# Refining a minibinder against an Arthrobacter GNAT family acetyltransferase

The starting design was a 72-residue helical minibinder, and its target was an N-acetylglutamate synthase-like GNAT family acetyltransferase from Arthrobacter. All structures and effects on binding described here were computed by a predictive model, not measured in a laboratory.

Target sequence: MTTIRESRPSDMPGLAALRAAWAAEQESALQGDPAFEAAFRDWMEANPRKFFVADHDGELVGMLNLMIFERMPKPGTETSCWVYLGNAYVLPDFRNGGIGGRLVEASIGFSQSIKAVRIVLSPSAESRDFYARLGFRSAGELNLLRL

Starting design: SSKSLFDQVLEFAEKNKDEYATAESAREAAAIVYAHYETGELSEAQLKQMPPDLRKIAKAIVKKFFPDDFQS

The predicted pose of the binder on its target:
């Protein structure tokens, strides 16, 4: 059973493992790096983002993260924000089962809950159709979902 | 065909990633700076909301492409 949820502090090792798997998929000669998990933890602490994870029976099989940007205030309107969605990754064996879509849908729900006015991402060529099916439209070179 | 402004921004960010950023963070910085530019909200205050690892490359992008649009 796969659950989509916000990350917890205890997820750090699983997130580091997903990042390592992602790098290994892109660069075939990568060796294990015993220092990587600590480096990833230090990066997470220094560079806060909101992570969503796909938890399959206690193991993380997918992730993405959000950056939240408060907009310049304007008299007569409530303060608002917009969101950048990045670093989406699902392990190869878990692709095409809807996990990627569920991660993005959770991110949309979260973004709506904080009254974000848009979600922005920069899709790969391979993911363009995927995001389009979820309602993202081109905004020149970027994808945009207005909330 | 000619390159769009965003393609030029992205290409610059990726060329400078070794000095300032990884390939992934260079793309993120390019997209975020450009998104602020398109809405007229490009400023130092807005860029400071970025995680620290993106700020150096974001400032380089602004200096190169949007020096007149940037508010300190």
């Amino acid at each position: 059973m796969t659950t989509i949820r916000e990350s917890r502090p205890s997820d750090m090792p699983g997130l580091a493992a997903l990042r390592a798997a992602w790098a290994a998929e892109q660069e075939s000669a990568l060796q294990g790096d015993p220092a990587f998990e600590a480096a990833f933890r230090d990066w997470m602490e220094a560079n806060p983002r909101k992570f969503f994870v796909a938890d399959h029976d206690g193991e993380l099989v997918g992730m993405l993260n959000l950056m939240i940007f408060e907009r310049m205030p304007k008299p007569g309107t409530e303060t608002s924000c917009w969101v950048y969605l990045g670093n989406a990754y699902v392990l190869p064996d878990f692709r095409n089962g809807g996990i990627g879509g569920r991660l993005v849908e959770a991110s949309i729900g979260f973004s709506q809950s904080i009254k974000a006015v848009r979600i922005v991402l920069s899709p790969s060529a391979e993911s363009r159709d995927f995001y389009a099916r979820l309602g993202f439209r081109s905004a020149g070179e970027l994808n945009l979902l207005r909330l | 065909s000619s390159k769009s402004l965003f393609d030029q921004v992205l290409e610059f960010a990726e060329k400078n990633k070794d000095e300032y950023a990884t390939a992934e963070s260079a793309r993120e910085a390019a997209a975020i700076v450009y998104a602020h530019y398109e809405t007229g909200e490009l400023s130092e205050a807005q860029l400071k909301q970025m995680p620290p690892d993106l700020r150096k490359i974001a400032k380089a992008i602004v200096k190169k492409f949007f020096p007149d649009d940037f508010q300190s």

The binder's second helix lay across the target's strands, with Ile32 against target Met67, Phe69, Trp82 and Tyr84. Binder Glu24, Glu28 and Glu41 formed salt bridges with target Arg19, Arg49 and Arg71, respectively. The first helix met target Glu141 and Leu142, the third ran beside target Phe69 and Glu70, and the fourth reached target Trp43 and Asn47.

Each step was made on the best design so far and compared with it.

## Step 1: Q49R

Q49R was predicted to destabilize the complex greatly. Binder Gln49, in the third helix, had rested on target Phe69 and Glu70 and hydrogen-bonded to the latter's backbone. Arginine left no reliable pose, perhaps because it is too long to make that bond.

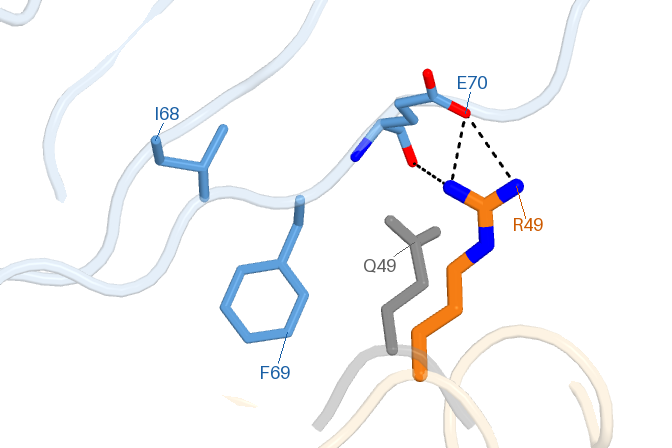
Q49R beside target Phe69 and Glu70, with the old side chain gray, the new one orange and target residues blue. In every panel, a dashed line is a polar contact in that particular model; the description keeps to bonds found in a majority of the models.

## Step 2: E24R and E28M

Together, E24R and E28M sharply destabilized the predicted complex. These second-helix glutamates had paired with target Arg19 and Arg49, and the variant could not be placed with confidence. Losing both salt bridges and bringing a positive charge near Arg19 is a plausible cause.

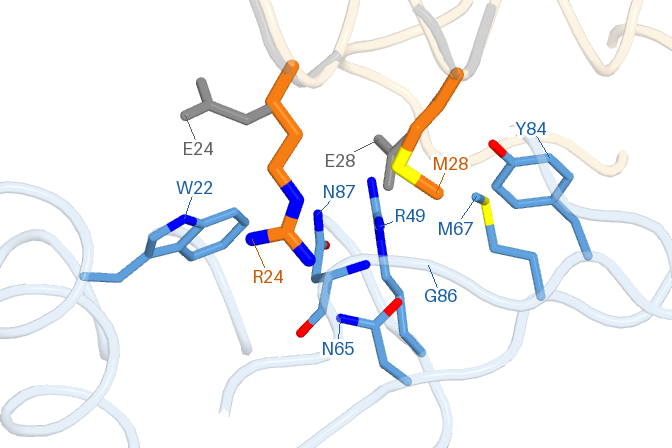
E24R and E28M, overlaid on the earlier pose, near target Trp22, Arg49 and Asn87.

## Step 3: Q49L

With Q49L, the model predicted a far less stable complex. No dependable pose emerged. Leucine's side chain cannot hydrogen-bond to the backbone of target Glu70, so both replacements here suggest a need for glutamine's particular reach and polar tip.

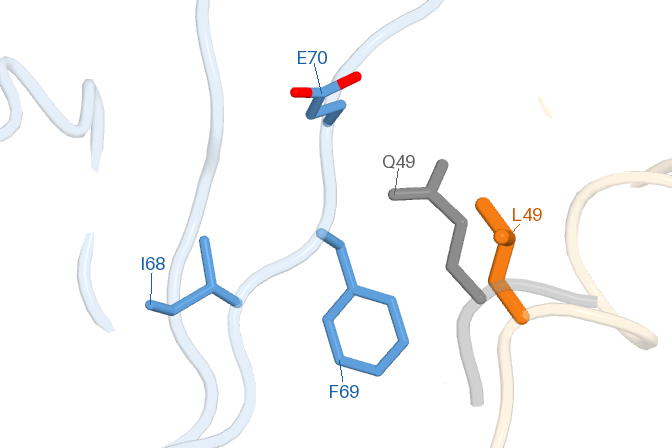
Q49L beside target Phe69 and Glu70.

## Step 4: R27F and I32F

R27F with I32F was predicted to be strongly destabilizing. In the second helix, Arg27 had leaned on target Ser122, and Ile32 had filled the hydrophobic patch around target Phe69 and Trp82. The variant's placement was uncertain; either ring may have crowded the interface.

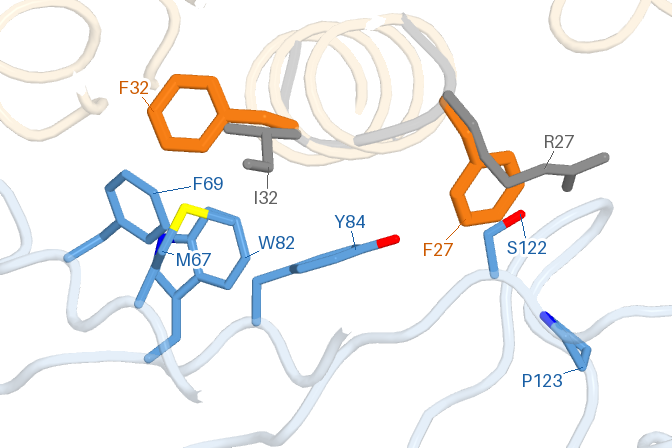
R27F and I32F, overlaid on the earlier pose, near target Phe69, Trp82 and Ser122.

## Step 5: D53N

D53N lowered the predicted stability of the complex. At this fourth-helix position, asparagine kept the contacts with target Asn47 but lost the hydrogen bond to target Trp43, probably because a neutral amide is a weaker acceptor than a carboxylate. A new bond from binder Glu24 to target Gln26 did not compensate.

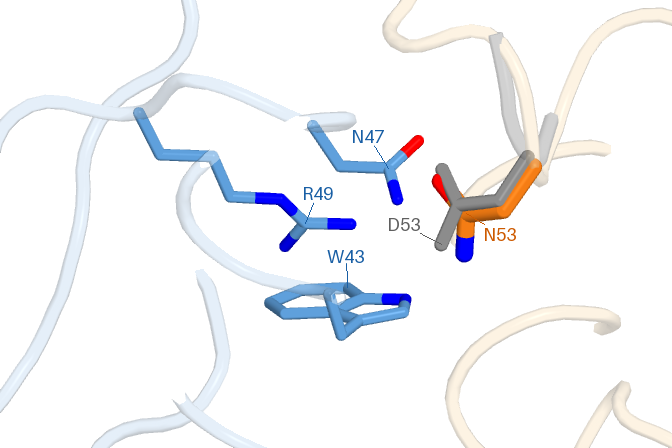
D53N near target Trp43 and Asn47.

## Step 6: I32R

A large destabilization was predicted for I32R. The model found no convincing arrangement, likely because a long, charged side chain suits the nonpolar surface of target Met67, Phe69, Trp82 and Tyr84 poorly.

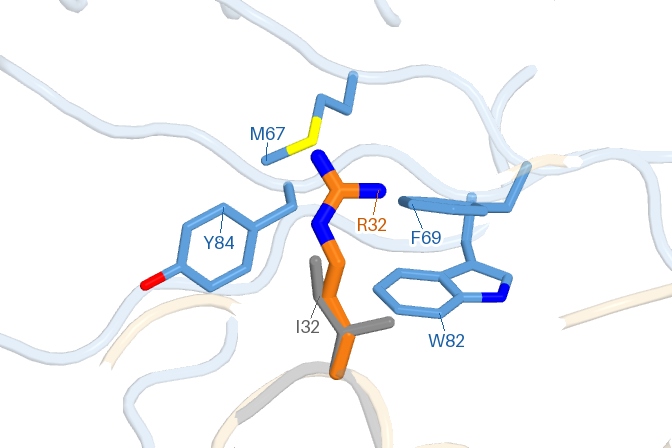
I32R, overlaid on the earlier pose, among target Met67, Phe69, Trp82 and Tyr84.

## Step 7: E28K and L54F

Combining E28K and L54F was predicted to destabilize the complex severely. Lysine reversed the charge facing target Arg49, while phenylalanine enlarged a fourth-helix residue that had touched target Met67. Repulsion or crowding could explain why no trustworthy pose remained.

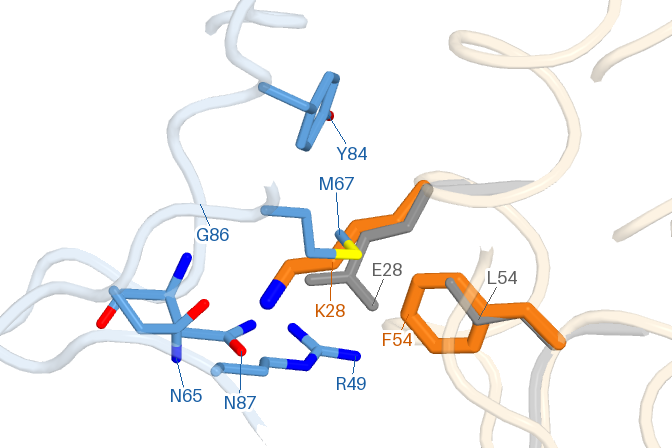
E28K and L54F, overlaid on the earlier pose, near target Arg49 and Met67.

## Step 8: D53F

D53F made the modelled complex much less stable. Its pose was unreliable. Like asparagine, phenylalanine removed the charged acceptor for target Trp43, and its bulk may also have been hard to fit beside target Asn47.

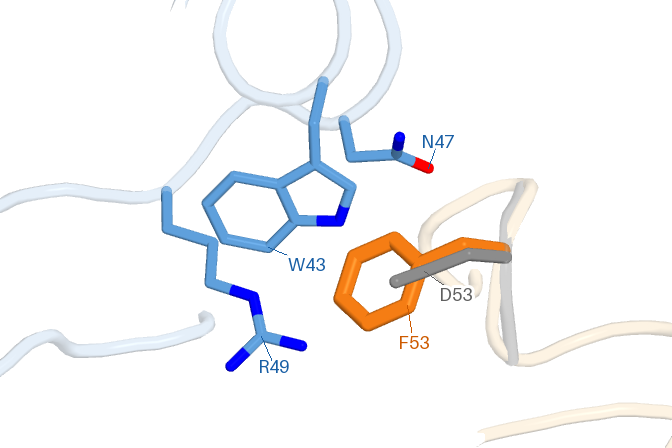
D53F, overlaid on the earlier pose, near target Trp43 and Asn47.

## Step 9: Y34K and Q71M

The pair Y34K and Q71M was predicted to destabilize the complex heavily. Binder Tyr34, in the second helix, had only grazed target Leu142, as binder Gln71, near the chain's end, had target Met72. Such faint contacts do not explain why the pose became uncertain.

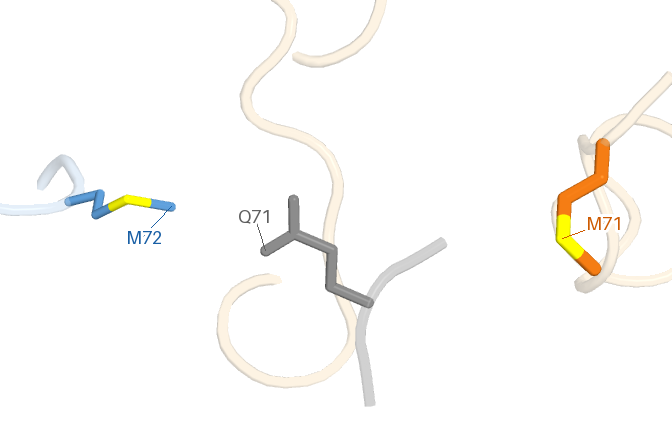
Q71M, overlaid on the earlier pose, near target Met72.

## Step 10: F6Y

F6Y was predicted to stabilize the complex. In the first helix, Phe6 had lain against target Glu141 and Leu142, whereas tyrosine hydrogen-bonded to target Ser122. Its hydroxyl probably supplied a polar anchor while preserving the aromatic ring. F6Y was carried forward.

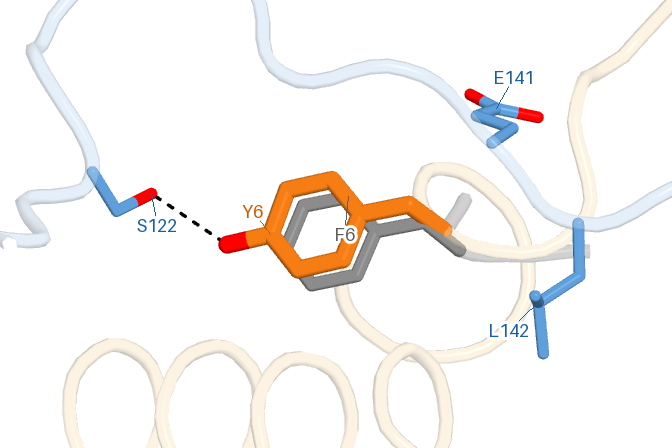
F6Y near target Ser122, Glu141 and Leu142.

## Step 11: E28Q

The prediction for E28Q was a less stable complex. Glutamine still touched target Tyr84 and bonded to target Asn87, but the salt bridge to target Arg49 became a hydrogen bond. Binder Glu24 also lost its bridge to target Arg19, while binder Asp53 gained one to Arg49 and binder Tyr6 settled against target Leu142. Since the shape scarcely changed, the negative charge appears to matter.

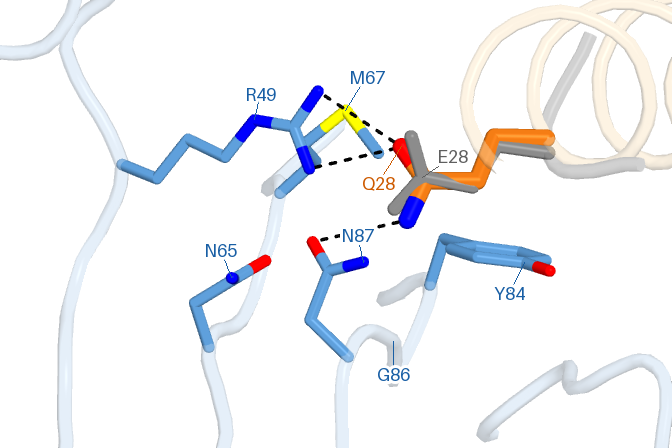
E28Q near target Arg49, Tyr84 and Asn87.

## Step 12: S25V

S25V was predicted to destabilize the complex substantially. Neither side chain at this second-helix position touched the target consistently, so the contacts offer no explanation.

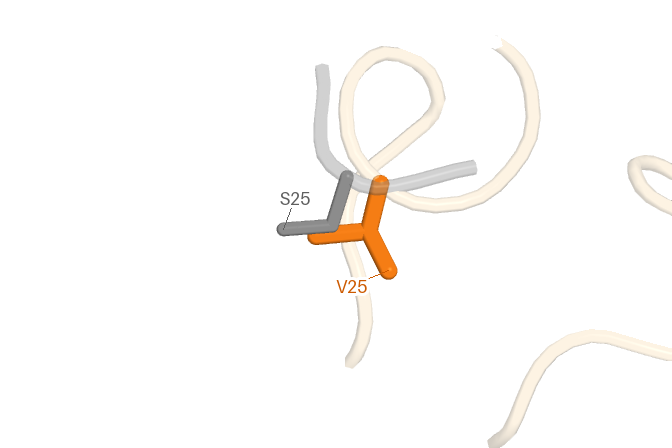
S25V, with no target residue close enough to be drawn.

## Step 13: A35T and D53A

Made together, A35T and D53A caused a steep fall in predicted stability. Thr35, in the second helix, kept alanine's contact with target Trp82 but not with target Val120, and binder His36 lost touch with target Phe69. Ala53 retained the backbone bond to target Asn47 but merely rested against target Trp43. Either replacement could have contributed.

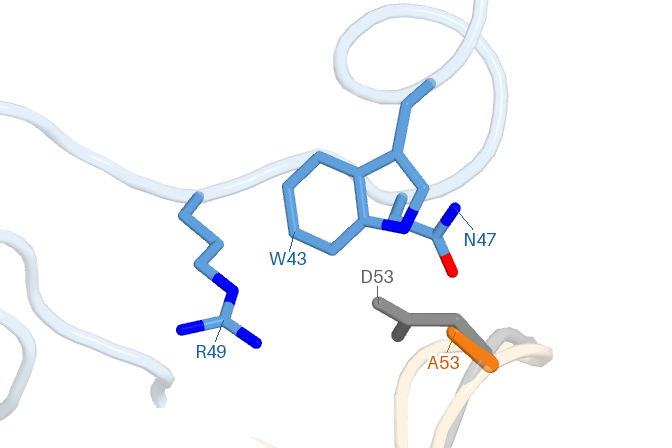
D53A near target Trp43 and Asn47.

## Step 14: A35T

Alone, A35T was predicted to destabilize the complex. The contact with target Val120 and that between binder His36 and target Phe69 again disappeared, although binder Tyr6 gained one with target Leu142. The branched threonine may have disturbed its histidine neighbor. The loss was smaller than in step 13, suggesting that D53A had added to it.

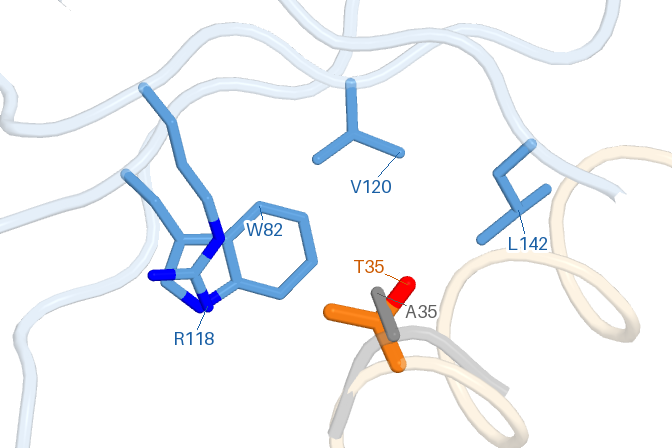
A35T near target Trp82 and Val120.

## Step 15: I32V and E41Y

I32V plus E41Y was predicted to leave the complex far less stable. Valine shortened the side chain in the central hydrophobic patch, and tyrosine removed the charge that had linked a binder loop to target Arg71. Without a credible pose, neither could be singled out.

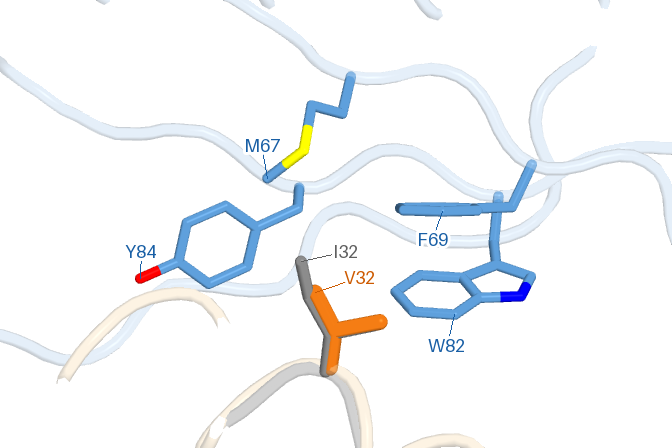
I32V among target Met67, Phe69, Trp82 and Tyr84.

## Step 16: H36M and T39D

The model predicted that H36M with T39D would stabilize the complex. Late in the second helix, methionine took over histidine's contacts with target Phe69 and Trp82. Thr39 had only brushed target Arg118, whereas aspartate formed salt bridges with both Arg118 and target Arg71. A flexible nonpolar chain suits aromatic rings and an acid suits arginines, so either may have helped. Both joined F6Y in the best design so far.

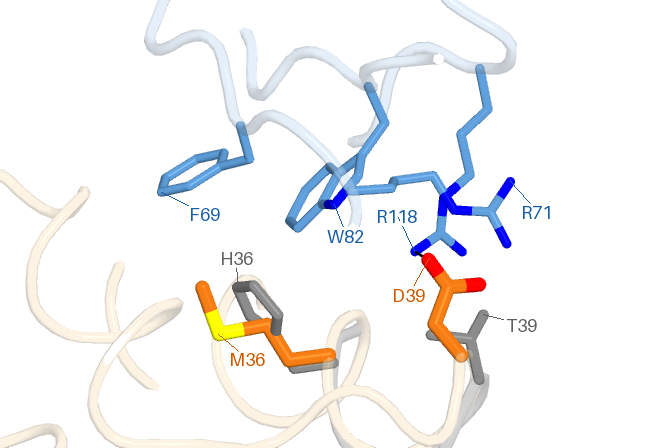
H36M and T39D near target Phe69, Arg71, Trp82 and Arg118.

## Step 17: A35T

On this background, A35T was predicted to stabilize the complex. Threonine stayed against target Trp82, but alanine's contact with target Val120 and its backbone bond to target Arg118 were gone, so the contacts do not account for the gain. One possibility is that Met36, which stayed on target Phe69, accommodated threonine better than His36 had. A35T was kept.

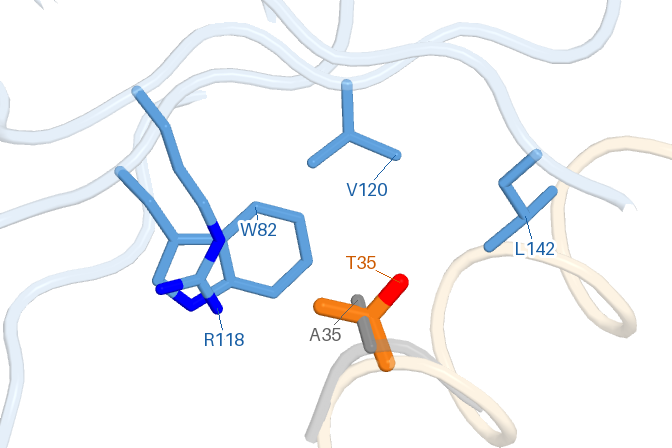
A35T near target Trp82, Arg118 and Val120.

## Step 18: F12W and L54N

F12W with L54N left predicted stability essentially unchanged. Position 12, in the first helix, made no lasting target contact before or after. Asn54 only skimmed target Arg49 and Met67, where leucine had rested on Met67, and binder Asp53 lost its packing against target Asn47. These contacts may be dispensable, unless the two replacements offset each other. Neither was kept.

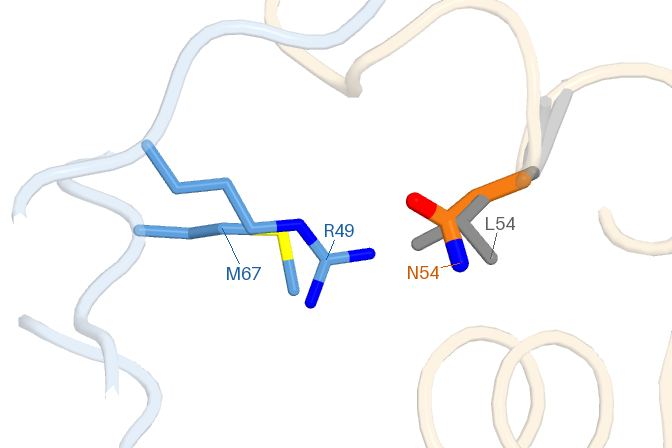
L54N near target Arg49 and Met67.

## The final design

The best design overall came from step 17 and carried F6Y, A35T, H36M and T39D. It was predicted to form a far more stable complex than the starting design, with a confidently modelled interface. In that model, binder Tyr6 both bonded to target Ser122 and touched target Glu141 and Leu142, while binder Asp39 bridged only to target Arg118.

Final design: SSKSLYDQVLEFAEKNKDEYATAESAREAAAIVYTMYEDGELSEAQLKQMPPDLRKIAKAIVKKFFPDDFQS

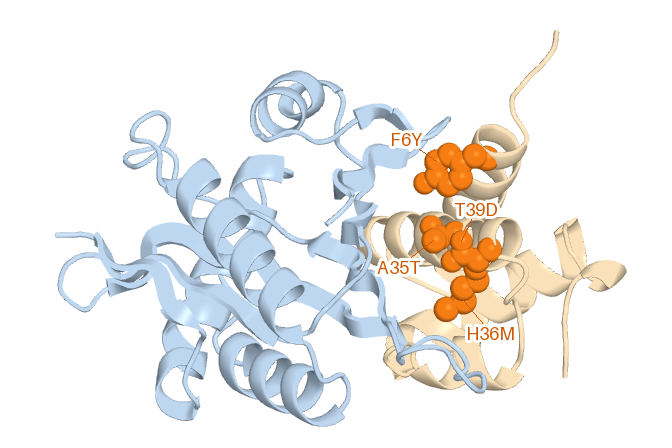
The whole final complex, with the target pale blue, the binder pale orange and side chains that differ from the start as orange spheres.

## What this target wants from a binder

The predictions favor a nonpolar center bordered by acids. Binder Ile32 and Met36 covered the patch around target Phe69 and Trp82, while Glu24, Glu28, Asp39 and Glu41 faced target Arg19, Arg49, Arg118 and Arg71. Among these acids, only Glu28 was tested alone.

The model also favors specific hydrogen-bonding side chains: tyrosine at binder position 6 for target Ser122, glutamine at 49 for the backbone of target Glu70, and aspartate at 53 for target Trp43. Threonine at 35 was favored only once Met36 and Asp39 were present.

The predictions argue against a positive charge at binder position 32, neutralizing Glu28 or Asp53, and arginine or leucine at 49. They also counsel caution away from the contact surface, where S25V alone was strongly disfavored.